Editing a nanobody against the PdxR helix-turn-helix domain

An arginine on one of the target's helices stands out at this site, offering a positive charge beside a patch of leucines and isoleucines edged with glutamines. The target is the GntR-type helix-turn-helix domain of PdxR, the pyridoxine biosynthesis regulator of Corynebacterium glutamicum. All structures and binding changes described here come from computation, and none has been measured in the lab.

Target sequence: TSIPTQLTEQIRRLVARGILTPGDPLPSSRSLSTQLGVSRGSVVTAYDQLAGEGYLSTARGSGTTINPD

Starting nanobody: DVQLVESGGGSVQAGGSLRLSCAASGKTSSINAMGWFRQAPGKEREGVAAGITSSGNTYYADSVKGRFTVSLDNAENTVYLQMNSLKPEDTALYYCAAFEHVLPNLFTAKSVDYWGQGTQVTVSS

Backbone model:
Amino acid sequence: TSIPTQLTEQIRRLVARGILTPGDPLPSSRSLSTQLGVSRGSVVTAYDQLAGEGYLSTARGSGTTINPD
Amino acid sequence: DVQLVESGGGSVQAGGSLRLSCAASGKTSSINAMGWFRQAPGKEREGVAAGITSSGNTYYADSVKGRFTVSLDNAENTVYLQMNSLKPEDTALYYCAAFEHVLPNLFTAKSVDYWGQGTQVTVSS
């Protein structure tokens, strides 16, 4: 299973369990890629997938946060 | 399901060392990080150290940095905690923990997916 797919699944599960709640921040793709030792592109791909599914939003200067829904 | 079994606890004098081990068995492919928490009498369970299985990156509580080292043996699905320069304040029940995620800011008790039974560490002055 690819890194982007794994991250997407892990974050979905954390939301489903109530560990990540609306408005909670996620690390930037740059910071998380460094923390995990993976390519930034892998994290960006996962974040883009989650944004397309409605789980998170990224705003310039505001970072990435969990959506209300 | 995943089962975690700790070993290596015991009693030592201040300044001494102990090495804890925790072996995971069962559906271990779902484990993305492993680590250690501790709970002293009358206190909340607190994170001590954790490592991400894929990257080997490690994270530590400020109170143990420089004294404790977490390491992972992915072939044996085992996490270790080398505890050096032990202090009476380190006395606690130490729990192995496994996470099905890799978000380091969420290596907290609430996000733990599997817990061990705990192993006692007692440091006497």

Residues are numbered sequentially along each chain, with no antibody numbering scheme. The nanobody meets the target mainly through its CDR3 loop, with additional contacts from CDR1 and CDR2. Every edit is in the nanobody, and each mutant is built on and compared with the best design so far.

1. In CDR3, Pro104 rests against target Gln35, and Asp113 forms salt bridges with target Arg13 and Arg17. If Pro104Arg + Asp113Tyr were made, would binding suffer? Result: Yes, predicted binding suffers greatly, and the starting design stays. No reliable bound arrangement emerges. Adding a positive charge and removing a negative one may suit this arginine-bearing site poorly, but the two effects cannot be separated.

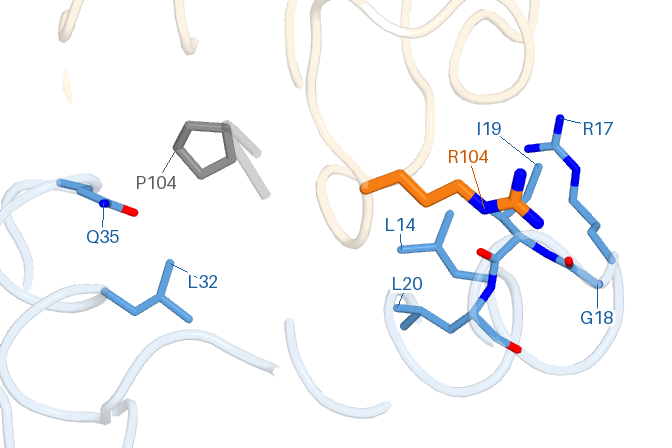
Pro104Arg, overlaid on the earlier design's pose near target Leu32 and Gln35, with the old side chain gray, the new one orange and target residues blue. In every panel, a dashed line is a polar contact in that particular model; the description keeps to bonds found in a majority of the models.

2. In CDR3, Leu103 lies against target Leu14 and Leu32, while Val112 grazes target Arg17. Does Leu103Phe + Val112Ile leave binding unchanged? Result: No, predicted binding goes down, and both edits are dropped. The mutant's placement is too uncertain for its contacts to be read, so neither larger side chain can be singled out.

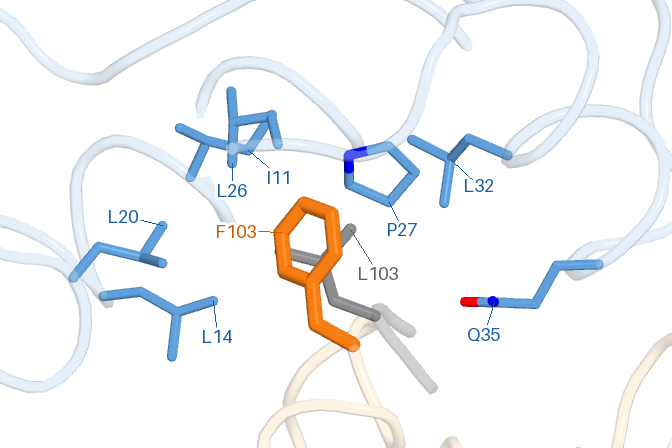
Leu103Phe with target Ile11, Leu14, Leu26, Pro27 and Leu32.

3. Tyr59, in CDR2, only brushes target Gln35. Is the Tyr59Arg mutant a stronger binder? Result: Yes, it is predicted to be stronger, and it becomes the best design so far. Arg59 touches Gln35 just as lightly, but nearby binder Asn57 now packs against that glutamine. The benefit may be indirect, through the way CDR2 settles.

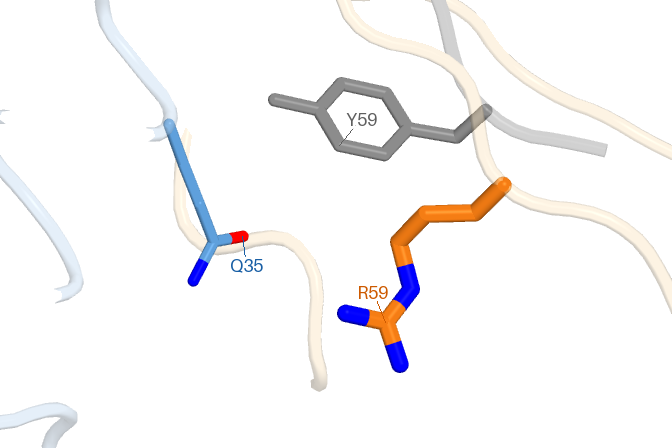
Tyr59Arg beside target Gln35.

4. Pro104 still leans on target Gln35. Up, down or flat: how does Pro104Thr affect binding? Result: Sharply down in the prediction, so proline stays. The mutant finds no dependable position on the target. Proline restricts the backbone, and in this version of CDR3 that restraint may help hold the loop's shape.

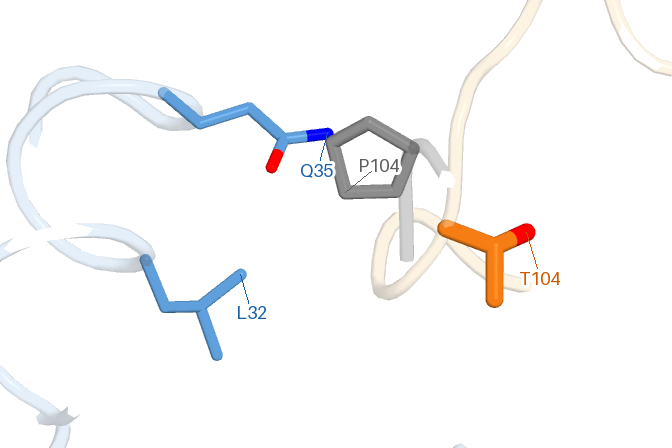
Pro104Thr with target Leu32 and Gln35.

5. Pro104Ile puts a branched hydrocarbon in place of the same proline next to target Gln35. Does this mutant bind more tightly or more loosely than the best design so far? Result: Far more loosely, by prediction, and it is set aside. Again the complex is uncertain. A hydrophobic side chain alone does not appear to replace what proline provides in this loop.

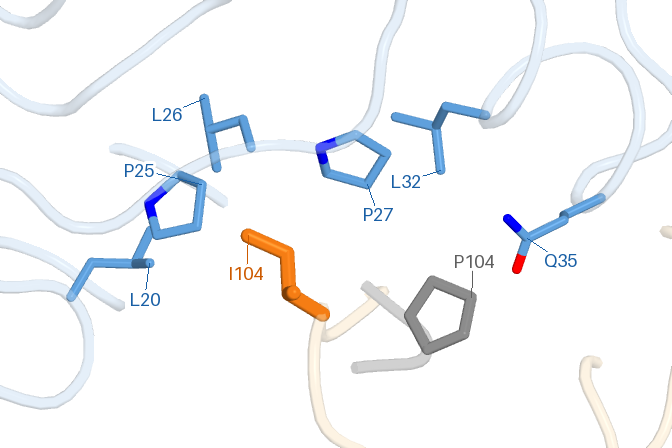
Pro104Ile, overlaid on the earlier design's pose, with target Pro27, Leu32 and Gln35.

6. In CDR3, Asn105 skims target Pro25 and Pro27, and Leu106 sits against target Leu20. Would binding suffer with Asn105Gln + Leu106Tyr? Result: No, it is predicted to improve, and both edits are carried forward. Gln105 packs on Pro27, as binder Leu103 now does too. Tyr106 keeps the Leu20 contact and hydrogen-bonds to the backbone of Pro25. Tyrosine plausibly suits a loop offering both hydrophobic surface and exposed backbone, though the gain belongs to the pair.

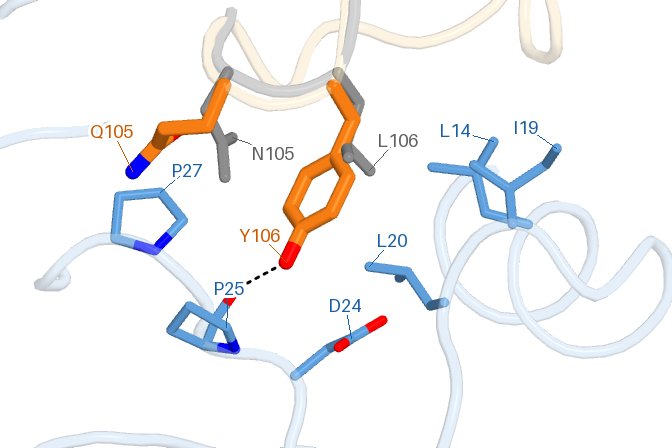
Asn105Gln + Leu106Tyr with target Leu20, Pro25 and Pro27.

7. Asp113 pairs its negative charge with target Arg13 and Arg17. Is binding unchanged by Asp113Asn, which is similar in shape but neutral? Result: No, computed binding falls, and aspartate is kept. Asn113 merely grazes Arg17. Other contacts go too: binder Ile52 with target Gln35, binder Ser54 with the target Leu36 backbone, and binder Leu103 with target Pro27. Such scattered losses suggest a shift of the whole interface, so charge may not be the full explanation.

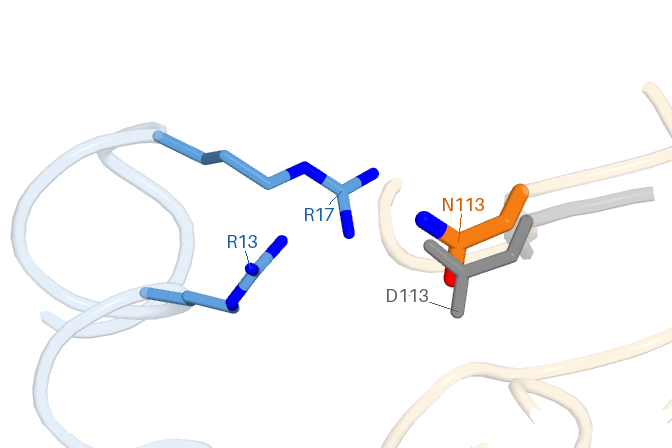
Asp113Asn with target Arg13 and Arg17.

8. Gln105 packs on target Pro27, while Tyr106 touches target Leu20 and bonds to the Pro25 backbone. Does Gln105Thr + Tyr106Leu make a stronger binder? Result: No, the predicted binder is weaker, and the edits are discarded. Thr105 makes no lasting contact, and binder Leu103 loses Pro27. Leu106 packs on target Ile19 and Leu20, but its side chain cannot hydrogen-bond. A looser hold on the target's proline-containing loop is a likely cause, with neither edit isolated.

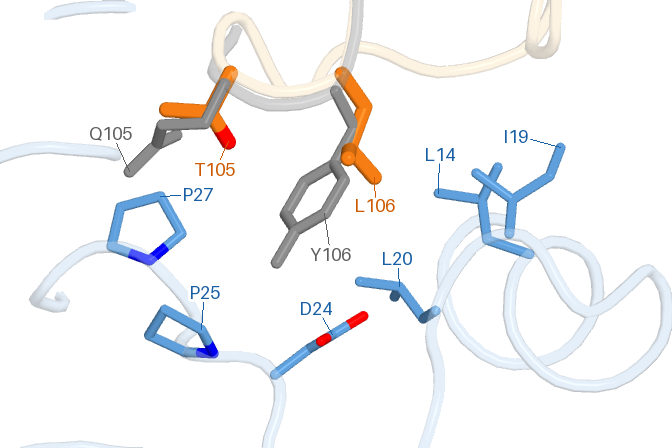
Gln105Thr + Tyr106Leu with target Ile19, Leu20, Pro25 and Pro27.

9. In CDR3, His101 lies on target Leu14, and Ser111 on target Ile19. Does His101Ser + Ser111Thr send binding up, down or leave it flat? Result: Far down in the model, and neither edit is kept. No trustworthy complex forms. Losing the histidine ring could uncover Leu14, and threonine's extra methyl could crowd Ile19, but either or both may be responsible.

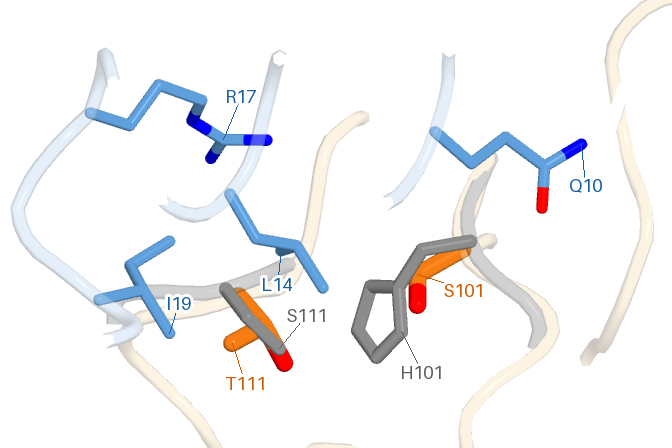
His101Ser + Ser111Thr with target Gln10, Leu14, Arg17 and Ile19.

10. Asn32, in CDR1, makes only light contact with target Gln10 at this stage. Does Asn32Leu tighten or loosen binding? Result: It is predicted to loosen it, so asparagine remains. Leu32 of the binder does pack against Gln10, and the contacts do not explain the decline.

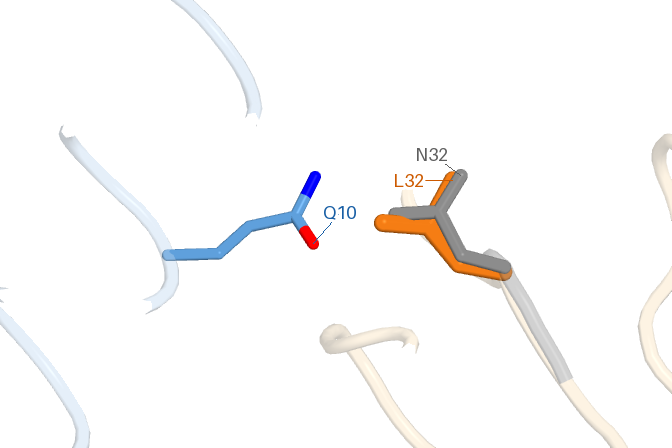
Asn32Leu beside target Gln10.

11. Pro104 packs on target Gln35 in a design that now carries Arg59, Gln105 and Tyr106. If Pro104Thr were made here, would binding suffer? Result: No, predicted binding improves greatly, and this becomes the best design so far. Thr104 hardly touches Gln35, and binder Ile52, Ser54 and Asn57 lose contacts with target Gln35, Leu36 and Thr34, respectively. The contacts therefore do not account for the gain. The same edit fares very badly in mutant 4, so context seems decisive: with its new neighbours at 105 and 106, the loop may benefit from a freer backbone.

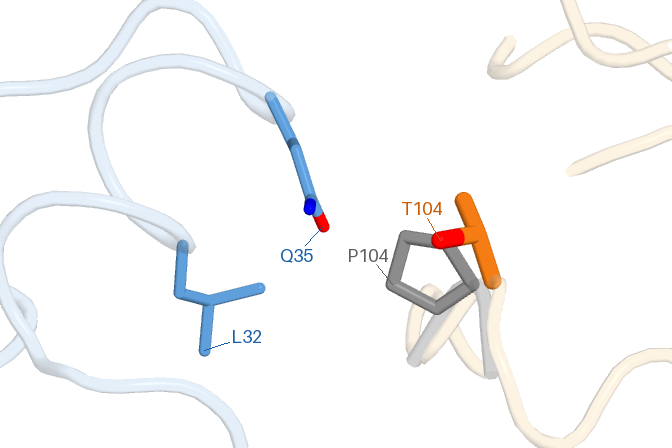
Pro104Thr with target Leu32 and Gln35.

12. Asn57 in CDR2 packs on target Gln35, and Leu103 on target Leu14, Pro27 and Leu32. Does Asn57Tyr + Leu103Phe leave binding as it is? Result: No, modelled binding rises, and both edits are adopted. Tyr57 stays against Gln35. Phe103 keeps leucine's partners and also reaches target Ile11 and Leu26, suggesting that the ring fills the hydrophobic pocket more completely. Its share of the gain is unknown, and in mutant 2 it accompanies a decline, with a different partner edit and an earlier loop.

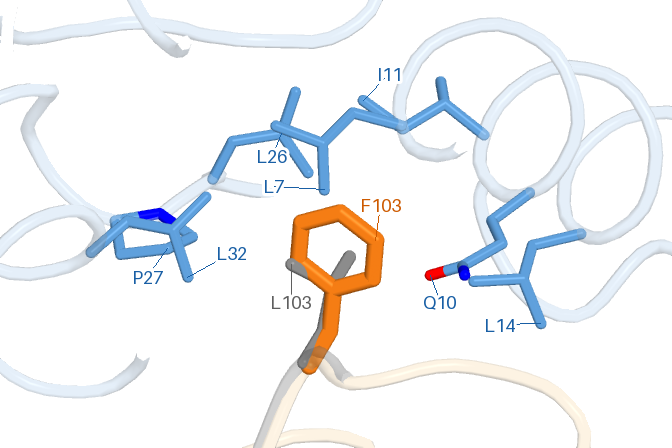
Leu103Phe with target Ile11, Leu14, Leu26, Pro27 and Leu32.

13. Asn32 now hydrogen-bonds to target Gln10. Is the Asn32Tyr mutant a stronger binder? Result: No, it is expected to bind about as well, and the best design so far is unchanged. Tyr32 lies against target Gln6 and Gln10. The broader packing may offset the lost hydrogen bond.

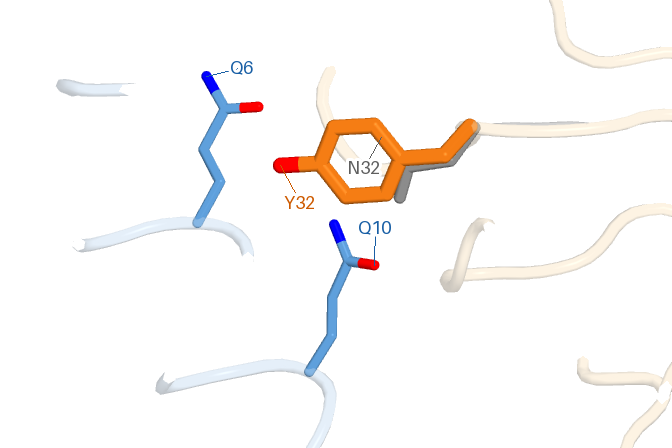
Asn32Tyr with target Gln6 and Gln10.

14. Val102, in CDR3, packs on target Leu36, and its backbone hydrogen-bonds to target Gln10. Up, down or flat: what does Val102Phe do to binding? Result: Down, as computed, so valine stays. Phe102 retains both contacts and adds packing on target Gln6, Leu7, Gln10 and Leu32. Binder Ile52 gains target Gln35, and the Val112 backbone bonds to target Arg17. However, binder Phe103 trades target Leu32 for Leu7. The adjacent rings may compete for one pocket, leaving a poorer fit despite the added contacts.

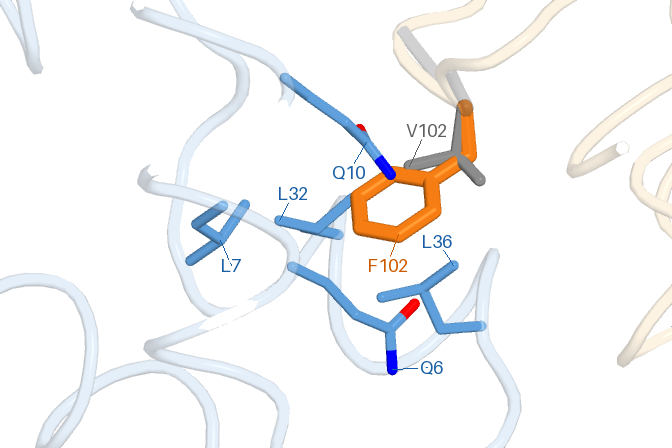
Val102Phe with target Gln6, Leu7, Gln10, Leu32 and Leu36.

15. Asn32Met replaces the amide bonded to target Gln10 with a flexible, nonpolar chain. Is binding tighter or looser? Result: Neither, as the prediction is about the same, and the edit is not taken up. Met32 only brushes target Gln6 and Gln10, which suggests that the hydrogen bond contributes little in this design.

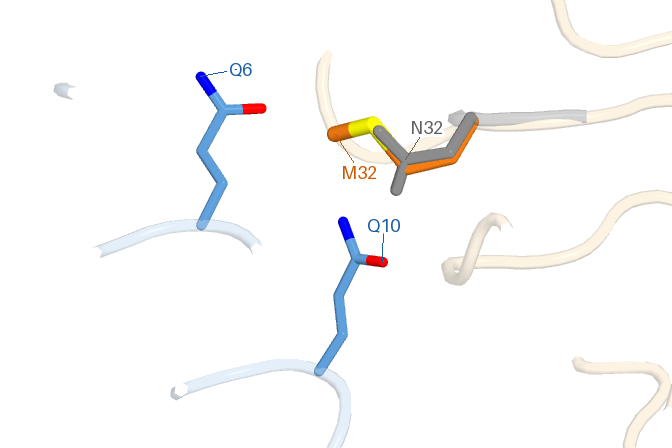
Asn32Met with target Gln6 and Gln10.

16. Asp113 still forms its salt bridges with target Arg13 and Arg17. Would binding suffer with Asp113Gly? Result: No, it is predicted to hold steady, though aspartate is retained. Gly113 has no stable contact. Binder Glu100 exchanges its salt bridge with Arg13 for a backbone hydrogen bond, and Asn32 loses its bond to target Gln10. The salt bridges thus look dispensable here. The contrast with Asp113Asn could reflect glycine's flexibility or the edits adopted since.

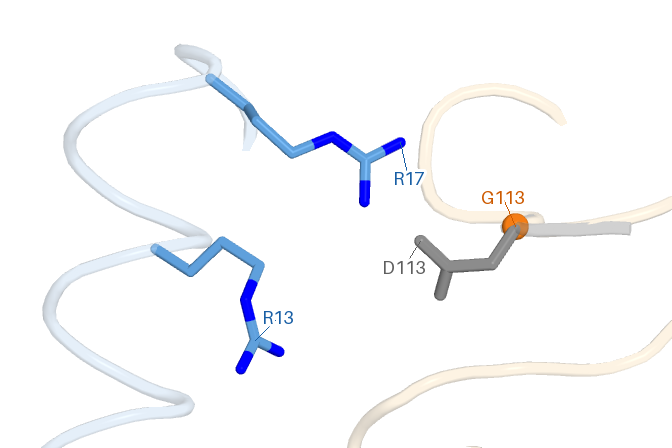
Asp113Gly with target Arg13 and Arg17.

17. Tyr57 rests on target Gln35, and Phe103 sits among target Ile11, Leu14, Leu26, Pro27 and Leu32. Does Tyr57Phe + Phe103Tyr leave binding unchanged? Result: No, predicted binding drops, and the pair is rejected. Phe57 keeps the Gln35 contact. Tyr103 hydrogen-bonds to the backbone of target Leu7 but loses Leu14 and Leu26. Its hydroxyl may pull the ring out of its hydrophobic seat, although the edit at 57 could also contribute.

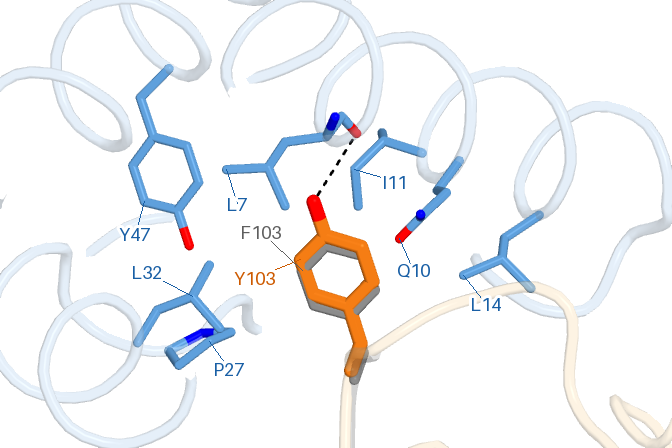
Phe103Tyr with target Leu7, Ile11, Leu14, Pro27 and Leu32.

18. Ser111 is tucked against target Ile19. Does Ser111Glu give a stronger binder? Result: No, a much weaker one is predicted, and serine stays. Glu111 just grazes Ile19 and target Arg17, with no salt bridge. Binder Gln105 gains packing on target Pro27, while Asn32 loses its bond to target Gln10. A long, charged side chain probably fits badly against the isoleucine, even with an arginine nearby.

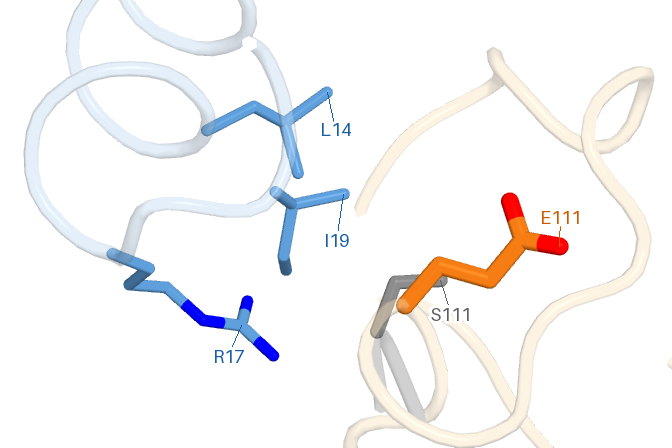
Ser111Glu with target Leu14, Arg17 and Ile19.

19. His101 packs against target Gln10 and Leu14. Is binding up, down or flat with His101Tyr? Result: Steeply down in the prediction, and histidine is kept. The model cannot place this mutant with confidence. The larger ring may not fit against the helix, or may lack a polar role that histidine fills.

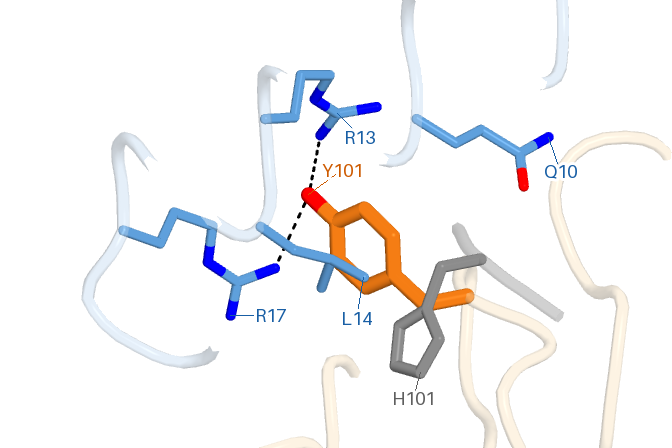
His101Tyr with target Gln10, Arg13, Leu14 and Arg17.

The best design overall is mutant 12, which carries Asn57Tyr + Tyr59Arg + Leu103Phe + Pro104Thr + Asn105Gln + Leu106Tyr. It is predicted to bind far better than the start, with a confidently modelled interface.

Final nanobody: DVQLVESGGGSVQAGGSLRLSCAASGKTSSINAMGWFRQAPGKEREGVAAGITSSGYTRYADSVKGRFTVSLDNAENTVYLQMNSLKPEDTALYYCAAFEHVFTQYFTAKSVDYWGQGTQVTVSS

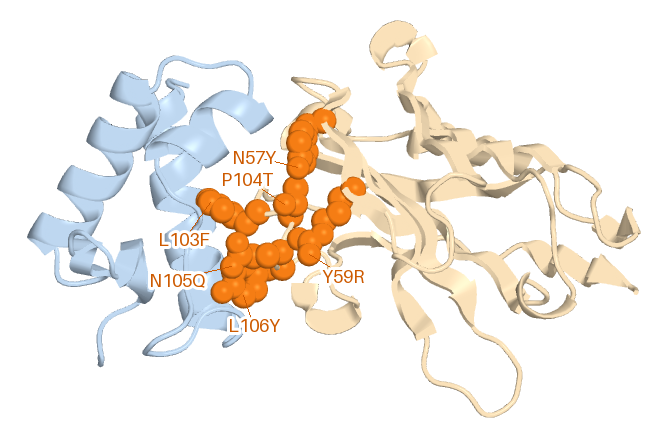
The whole final complex, with the target pale blue, the binder pale orange and side chains that differ from the start as orange spheres.

What does this target want from a binder? The predictions favor a CDR3 that fits its hydrophobic patch closely. That means a nonpolar ring at 103 among target Ile11, Leu14, Leu26, Pro27 and Leu32, preceded by histidine at 101 against Gln10 and Leu14, and compact valine at 102 against Leu36. They favor tyrosine at 106, covering target Ile19 and Leu20 and bonding to the Pro25 backbone, and a small serine at 111 against Ile19. Threonine at 104 is favored only in the later design containing Arg59, Gln105 and Tyr106.

In CDR2, the favored design has Ile52, Ser55 and Tyr57 against target Gln35 and Leu36, with Arg59 probably helping indirectly. Binder Glu100 and Asp113 meet the target's arginines, but the finished design tolerates glycine at 113, as it does tyrosine or methionine at 32.

The predictions argue against bulkier rings at 101 and 102, glutamate at 111 and, less certainly, a hydroxyl on the ring at 103. Leucine at 32 and asparagine at 113 are also disfavored in the earlier design where they are tried. Added contacts alone do not ensure better predicted binding, and a loop edit is best judged together with its neighbours.